The target is RelE, the toxin of a bacterial addiction module from Pseudomonadota.

Target sequence: MQVFKNAWFTRFARKERISSDDLLDAVNRVSQGLFDADLGSGVYKQRIARPGQGRSKGYRSILLFRKDERCFFVYGYAKSELENITAQEEIQFRLMARHVLNLSQDQLALLMANGQFEEVN

The binder is a nanobody, starting from this sequence: QLQLVESGGGLVQAGGSMRLSCAASGSIRYNEMGWHRQAPGKQRELVAAISFFLTTYDDSVKGRFTISRDNTKNTVYLQMNSLKVEDTAVYYCARLIANDDGEYYYWGQGTQVTVSS

The site on RelE combines a largely hydrophobic surface (W8, Y75, F93, M96, H99, V100, L103, L111), a polar stretch from N114 to Q116, and the basic residues K5, R11 and R14. Numbering is sequential along each chain and follows no antibody scheme. All structures and changes in binding described here are computed predictions, not measurements.

## Mutant 1: position 29

The binder with R to S at position 29 is predicted to underperform the current lead, which is the starting design. In CDR1, R29 lies against target H99 and hydrogen bonds to it. Serine, probably too short to reach, makes no lasting contact.

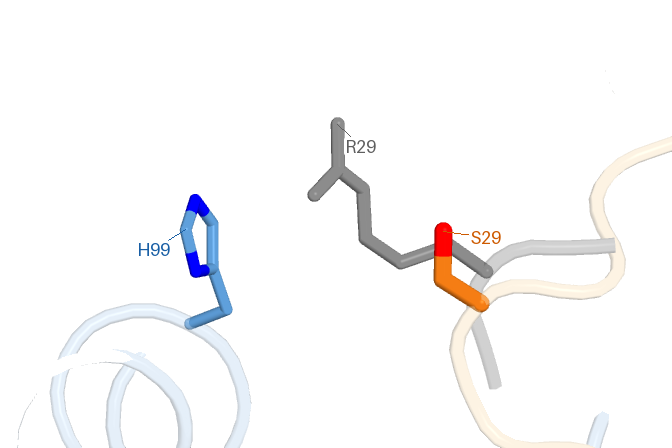
R to S at position 29 near target H99, with the old side chain gray, the new one orange and target residues blue. Only one of the repeated predictions is pictured each time, with dashes for its possible hydrogen bonds; the text follows the consensus of the predictions, so the two can differ.

## Mutant 2: positions 30, 52 and 54

With Y to Q at position 30, F to R at position 52 and L to I at position 54, the prediction against the current lead reads far worse. Binder Y30 covers target H99, V100, L103 and L111, while in CDR2, F52 meets M96 and V100, and L54 meets Y75 and F93. The mutant cannot be placed reliably. Polar groups plausibly suit this greasy surface poorly, but no single edit can be blamed.

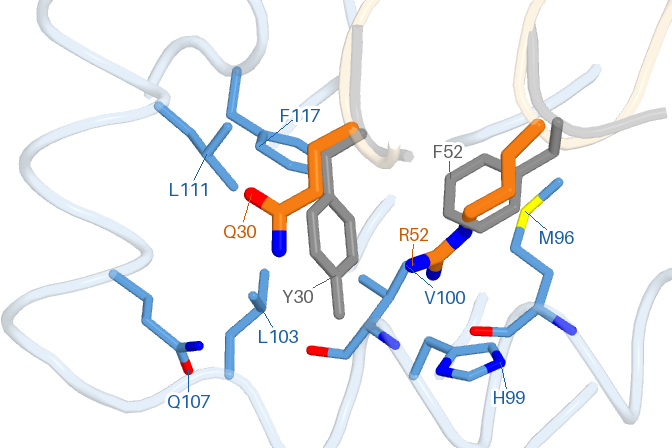
Y to Q at position 30 and F to R at position 52, overlaid on the earlier pose near target M96, H99, V100 and L111.

## Mutant 3: position 29

As long as R to E at position 29 is included, the binder is expected to trail the current lead. Glutamate only grazes target H99 and loses arginine's hydrogen bond, which likely explains the drop. Elsewhere, binder E32 gains packing with target W8, and binder I97 leaves N114.

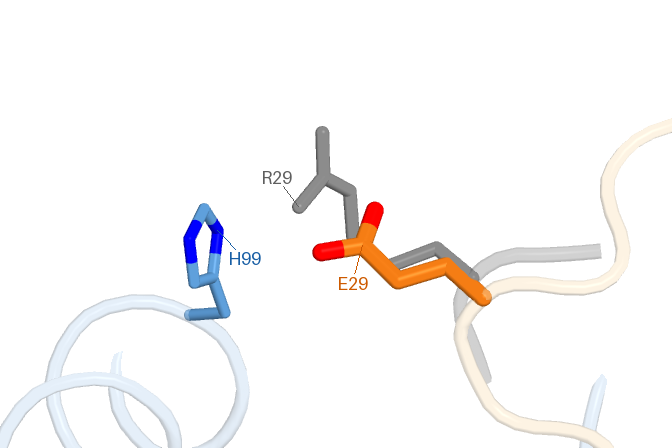
R to E at position 29, beside target H99.

## Mutant 4: position 29

The binder with R to K at position 29 is a weaker predicted hit than the current lead. Lysine keeps the positive charge, hydrogen bond and packing at target H99, although binder F53 loses target M96. The local contacts do not explain the loss, but charge alone seems insufficient.

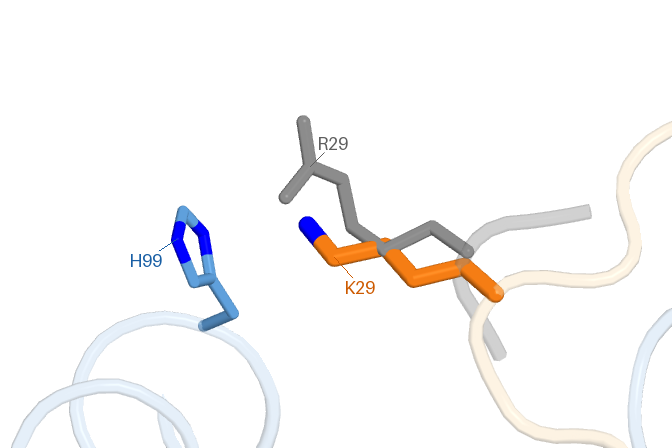
R to K at position 29, beside target H99.

## Mutant 5: positions 29, 31 and 99

Due to R to G at position 29, N to S at position 31 and N to T at position 99, the modelled interaction is weaker than the current lead's. Glycine gives up target H99, serine still rests on Q116, and threonine in CDR3 adds a backbone hydrogen bond to R14. Neighbouring contacts rearrange, with binder E32 losing its bonds to target W8 and Q116. Removing R29 is a likely contributor, given the single edits there.

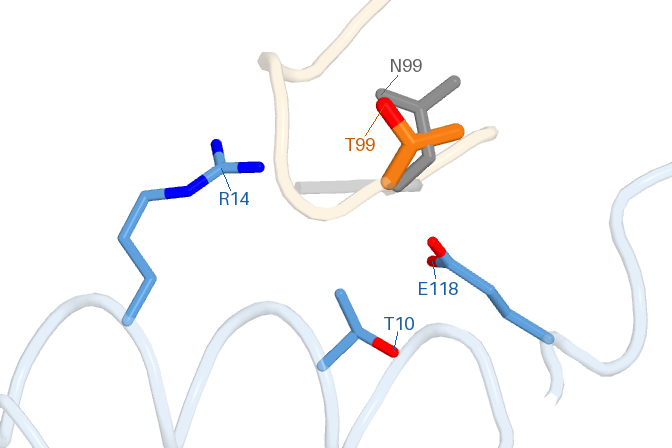
N to T at position 99, with target T10, R14 and E118.

## Mutant 6: position 32

When it comes to E to R at position 32, predicted binding falls far below the current lead's. E32 in CDR1 forms a salt bridge with target R11 and hydrogen bonds with W8 and Q116. The mutant has no dependable pose, perhaps because a long, positive side chain crowds this spot and repels R11.

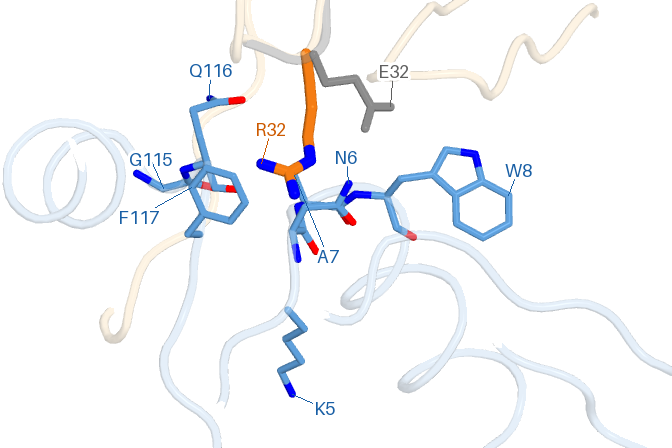
E to R at position 32, overlaid on the earlier pose near target A7, W8 and Q116.

## Mutant 7: positions 29, 95 and 100

The binder with R to T at position 29, R to L at position 95 and D to E at position 100 is predicted to underperform the current lead. Threonine loses target H99, and leucine in CDR3 loses arginine's bond to the N114 backbone. Glutamate keeps the salt bridge to target K5 and adds contact with E118, though that pairs like charges. The lost arginine contacts may outweigh any gain.

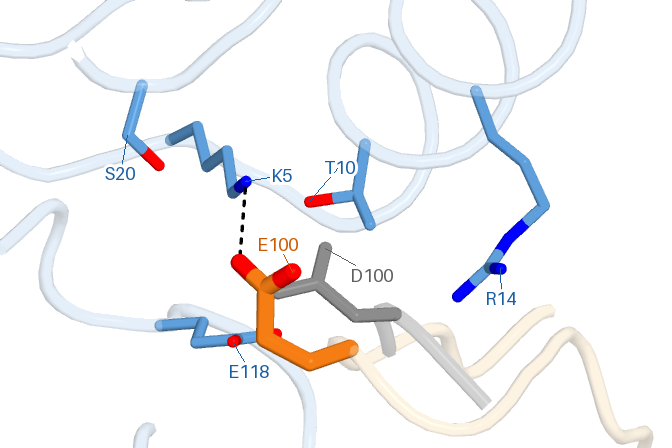
D to E at position 100, with target K5, R14 and E118.

## Mutant 8: position 31

For N to Y at position 31, the prediction against the current lead reads far better. Asparagine in CDR1 touches only target Q116, whereas tyrosine also reaches L111 and N114. The ring probably buries enough extra surface to outweigh contacts lost by binder E32, F53 and R95. This mutant becomes the current lead.

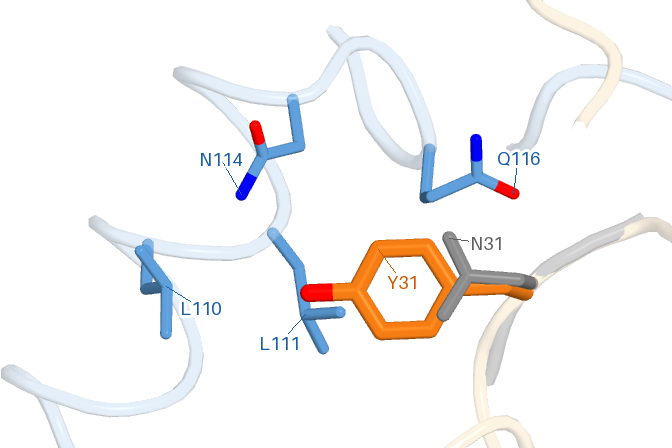
N to Y at position 31, with target L111, N114 and Q116.

## Mutant 9: positions 30, 52 and 97

As long as it combines Y to L at position 30, F to N at position 52 and I to L at position 97, the binder is expected to fall far short of the current lead. The original aromatic rings cover target M96, H99, V100, L103 and L111, and binder I97 rests on G115. No trustworthy pose emerges. Losing both rings is a plausible cause, though the edits are not separated.

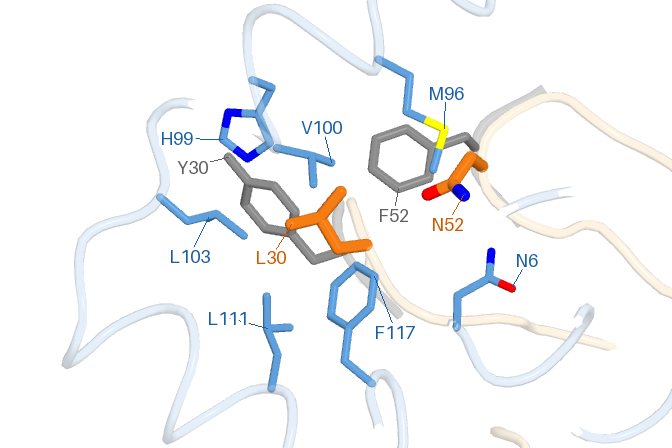
Y to L at position 30 and F to N at position 52, with target M96, H99, V100 and L103.

## Mutant 10: position 32

The binder with E to L at position 32 is a far weaker predicted hit than the current lead, and its placement is uncertain. Leucine cannot form glutamate's salt bridge with target R11, so this edit probably removes a useful charge pair without compensation.

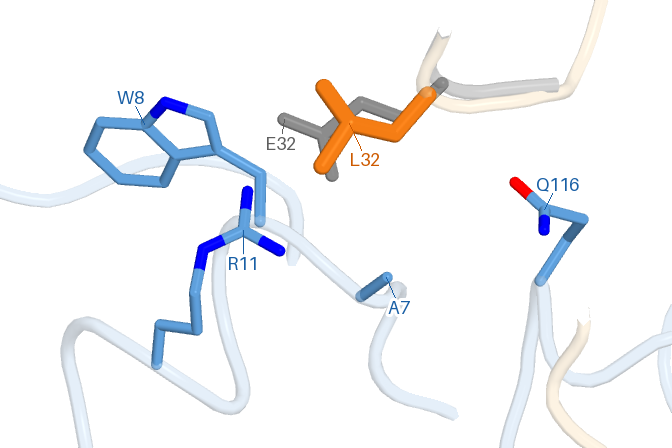
E to L at position 32, overlaid on the earlier pose near target A7, W8, R11 and Q116.

## Mutant 11: position 54

Due to L to I at position 54, the modelled interaction is reinforced relative to the current lead. Isoleucine keeps target Y75 and F93 and adds W8, while neighbouring binder F53 regains M96. Branching closer to the backbone seems to fit this hydrophobic patch better. The edit joins Y31 in the current lead.

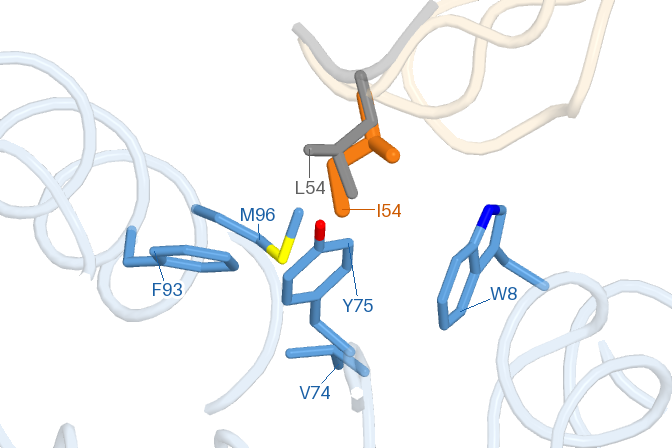
L to I at position 54, with target W8, Y75, F93 and M96.

## Mutant 12: position 30

When it comes to Y to F at position 30, predicted binding gets far worse than the current lead's. The ring still meets target H99, L103 and L111, but the binder shifts, breaking its R95 bond to N114 and its E103 salt bridge to R11. The missing hydroxyl may help set the orientation, although the lead's contacts do not show how.

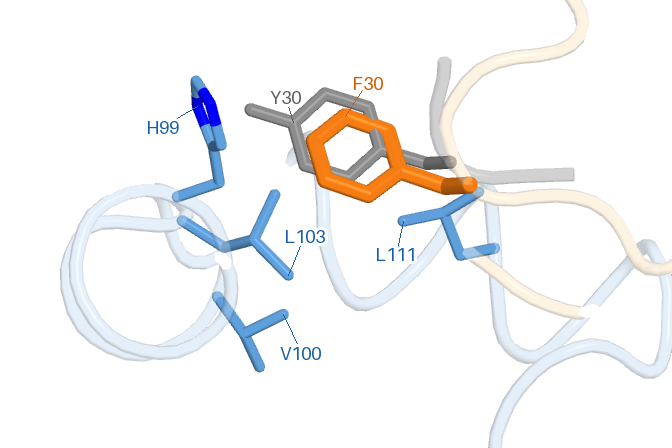
Y to F at position 30, with target H99, V100, L103 and L111.

## Mutant 13: positions 53, 96 and 99

The binder with F to Y at position 53, L to R at position 96 and N to P at position 99 is predicted to underperform the current lead by a wide margin. In the lead, F53 lies across target E89, Q92, F93 and M96, the L96 backbone bonds to target Q116, and N99 only brushes the surface. Without a reliable mutant pose the cause is unclear, though a new charge or a proline could disturb CDR3.

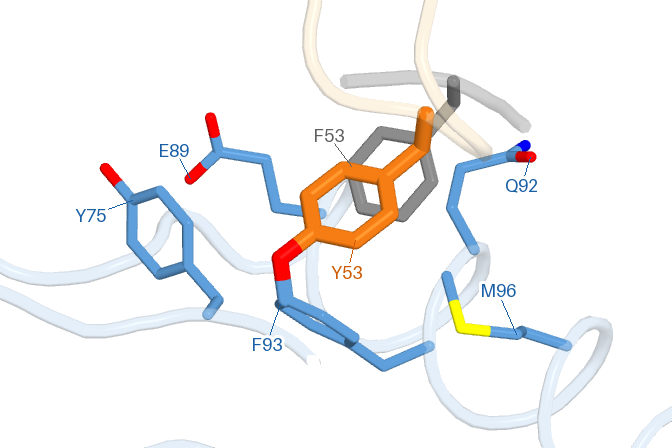
F to Y at position 53, with target E89, Q92, F93 and M96.

## Mutant 14: position 96

For L to I at position 96, the prediction against the current lead reads about equivalent. This CDR3 residue bonds to target Q116 through its backbone, which either side chain allows. Binder S51, I97 and A98 gain packing, while R95 loses its bond to target N114. The lead keeps L96.

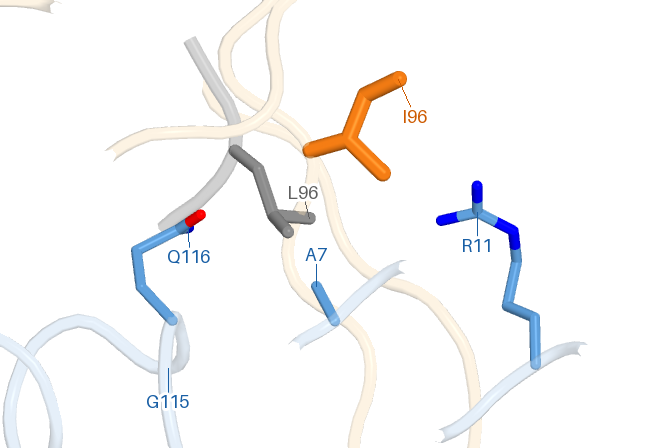
L to I at position 96, with target A7, R11, G115 and Q116.

## Mutant 15: positions 32, 51 and 56

As long as E to L at position 32, S to Q at position 51 and T to E at position 56 are included together, the binder is expected to outbind the current lead. Leucine gives up the salt bridge to target R11 but settles against A7 and keeps the backbone bond to Q116. In CDR2, S51 and T56 hardly reach the target. Their replacements do: Q51 hydrogen bonds to target N6, Q116 and the backbone of A7 and W8, and E56 pairs with R11.

Since L32 alone fares far worse in mutant 10, the CDR2 edits probably take over the polar roles of E32, though their shares are unknown and I54 is now present too. All three edits enter the current lead.

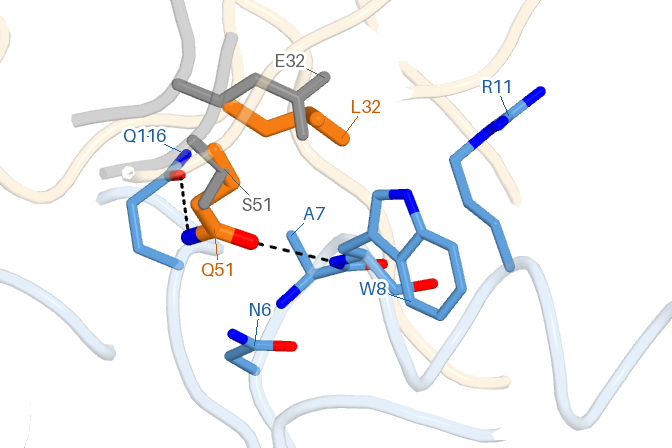
E to L at position 32 and S to Q at position 51, with target N6, A7, W8, R11 and Q116.

## Mutant 16: position 52

The binder with F to W at position 52 is a predicted hit comparable to the current lead. The larger ring keeps target M96 and V100 and adds H99. That gain may be offset as binder Q51 loses its bond to N6 and binder I54 leaves M96. F52 stays.

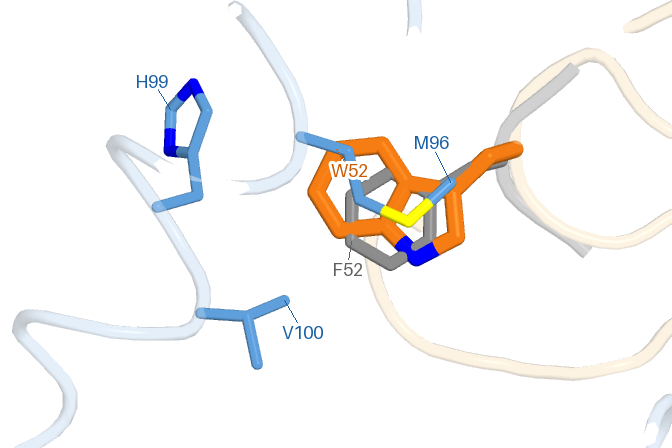
F to W at position 52, with target M96, H99 and V100.

## Mutant 17: position 53

With F to K at position 53, the modelled interaction is about as strong as the current lead's. Lysine keeps target Q92 but gives up E89, F93 and M96. Binder Y30 and Y31 gain contacts, and Q51 rearranges its hydrogen bonds. The ring seems less important than its broad footprint suggests, but the lead retains F53.

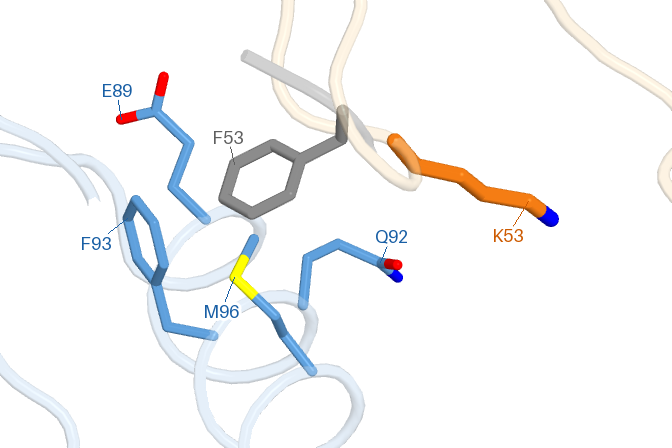
F to K at position 53, with target E89, Q92, F93 and M96.

## Mutant 18: position 97

When it comes to I to K at position 97, predicted binding stays about level with the current lead. Lysine in CDR3 still touches target G115, and adds N114 and a hydrogen bond to the A113 backbone. The cost of shedding water may cancel that gain. The edit is not carried forward.

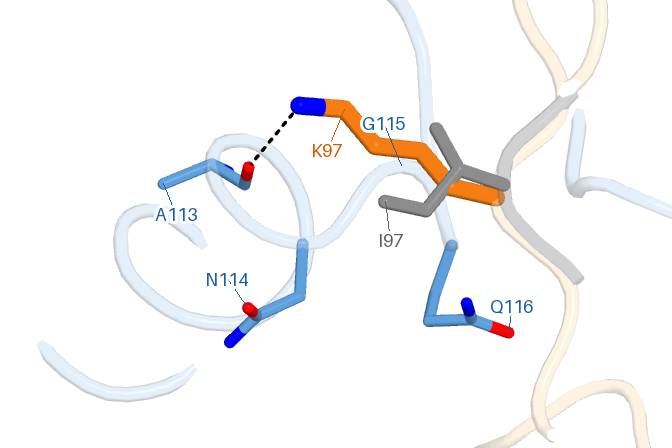
I to K at position 97, with target A113, N114 and G115.

## The best design and what the predictions favor

Mutant 15 is the best design, with far better predicted binding than the start. It carries Y31, L32, Q51, I54 and E56.

Final sequence: QLQLVESGGGLVQAGGSMRLSCAASGSIRYYLMGWHRQAPGKQRELVAAIQFFITEYDDSVKGRFTISRDNTKNTVYLQMNSLKVEDTAVYYCARLIANDDGEYYYWGQGTQVTVSS

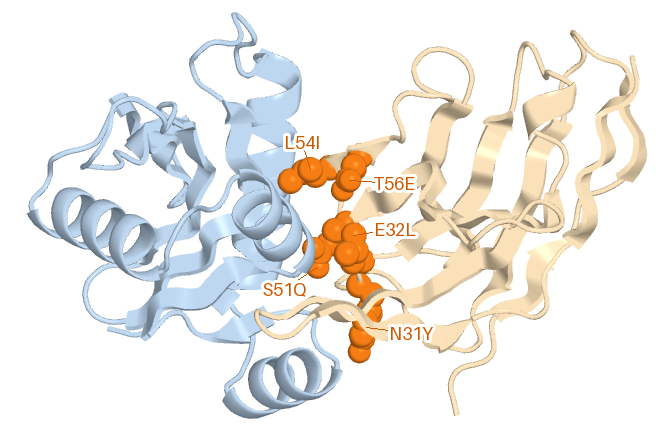
The final complex, with the target pale blue, the binder pale orange and side chains that differ from the start as orange spheres.

The predictions favor a CDR1 with arginine at 29 against target H99 and tyrosines at 30 and 31 spanning H99, L103, L111, N114 and Q116. In CDR2, they favor an aromatic ring at 52 over target M96 and V100, and isoleucine at 54 against W8, Y75 and F93. Target R11 appears to want an acidic partner besides binder E103, either E32 or, in the best combination, E56 alongside L32 and Q51.

Binder positions 53 and 97 tolerate lysine, and 96 tolerates isoleucine, without predicted gain. The predictions argue against replacing R29 or Y30, even with close relatives, against stripping the rings from 30 and 52 together, and against removing E32 unless other residues take over its polar contacts.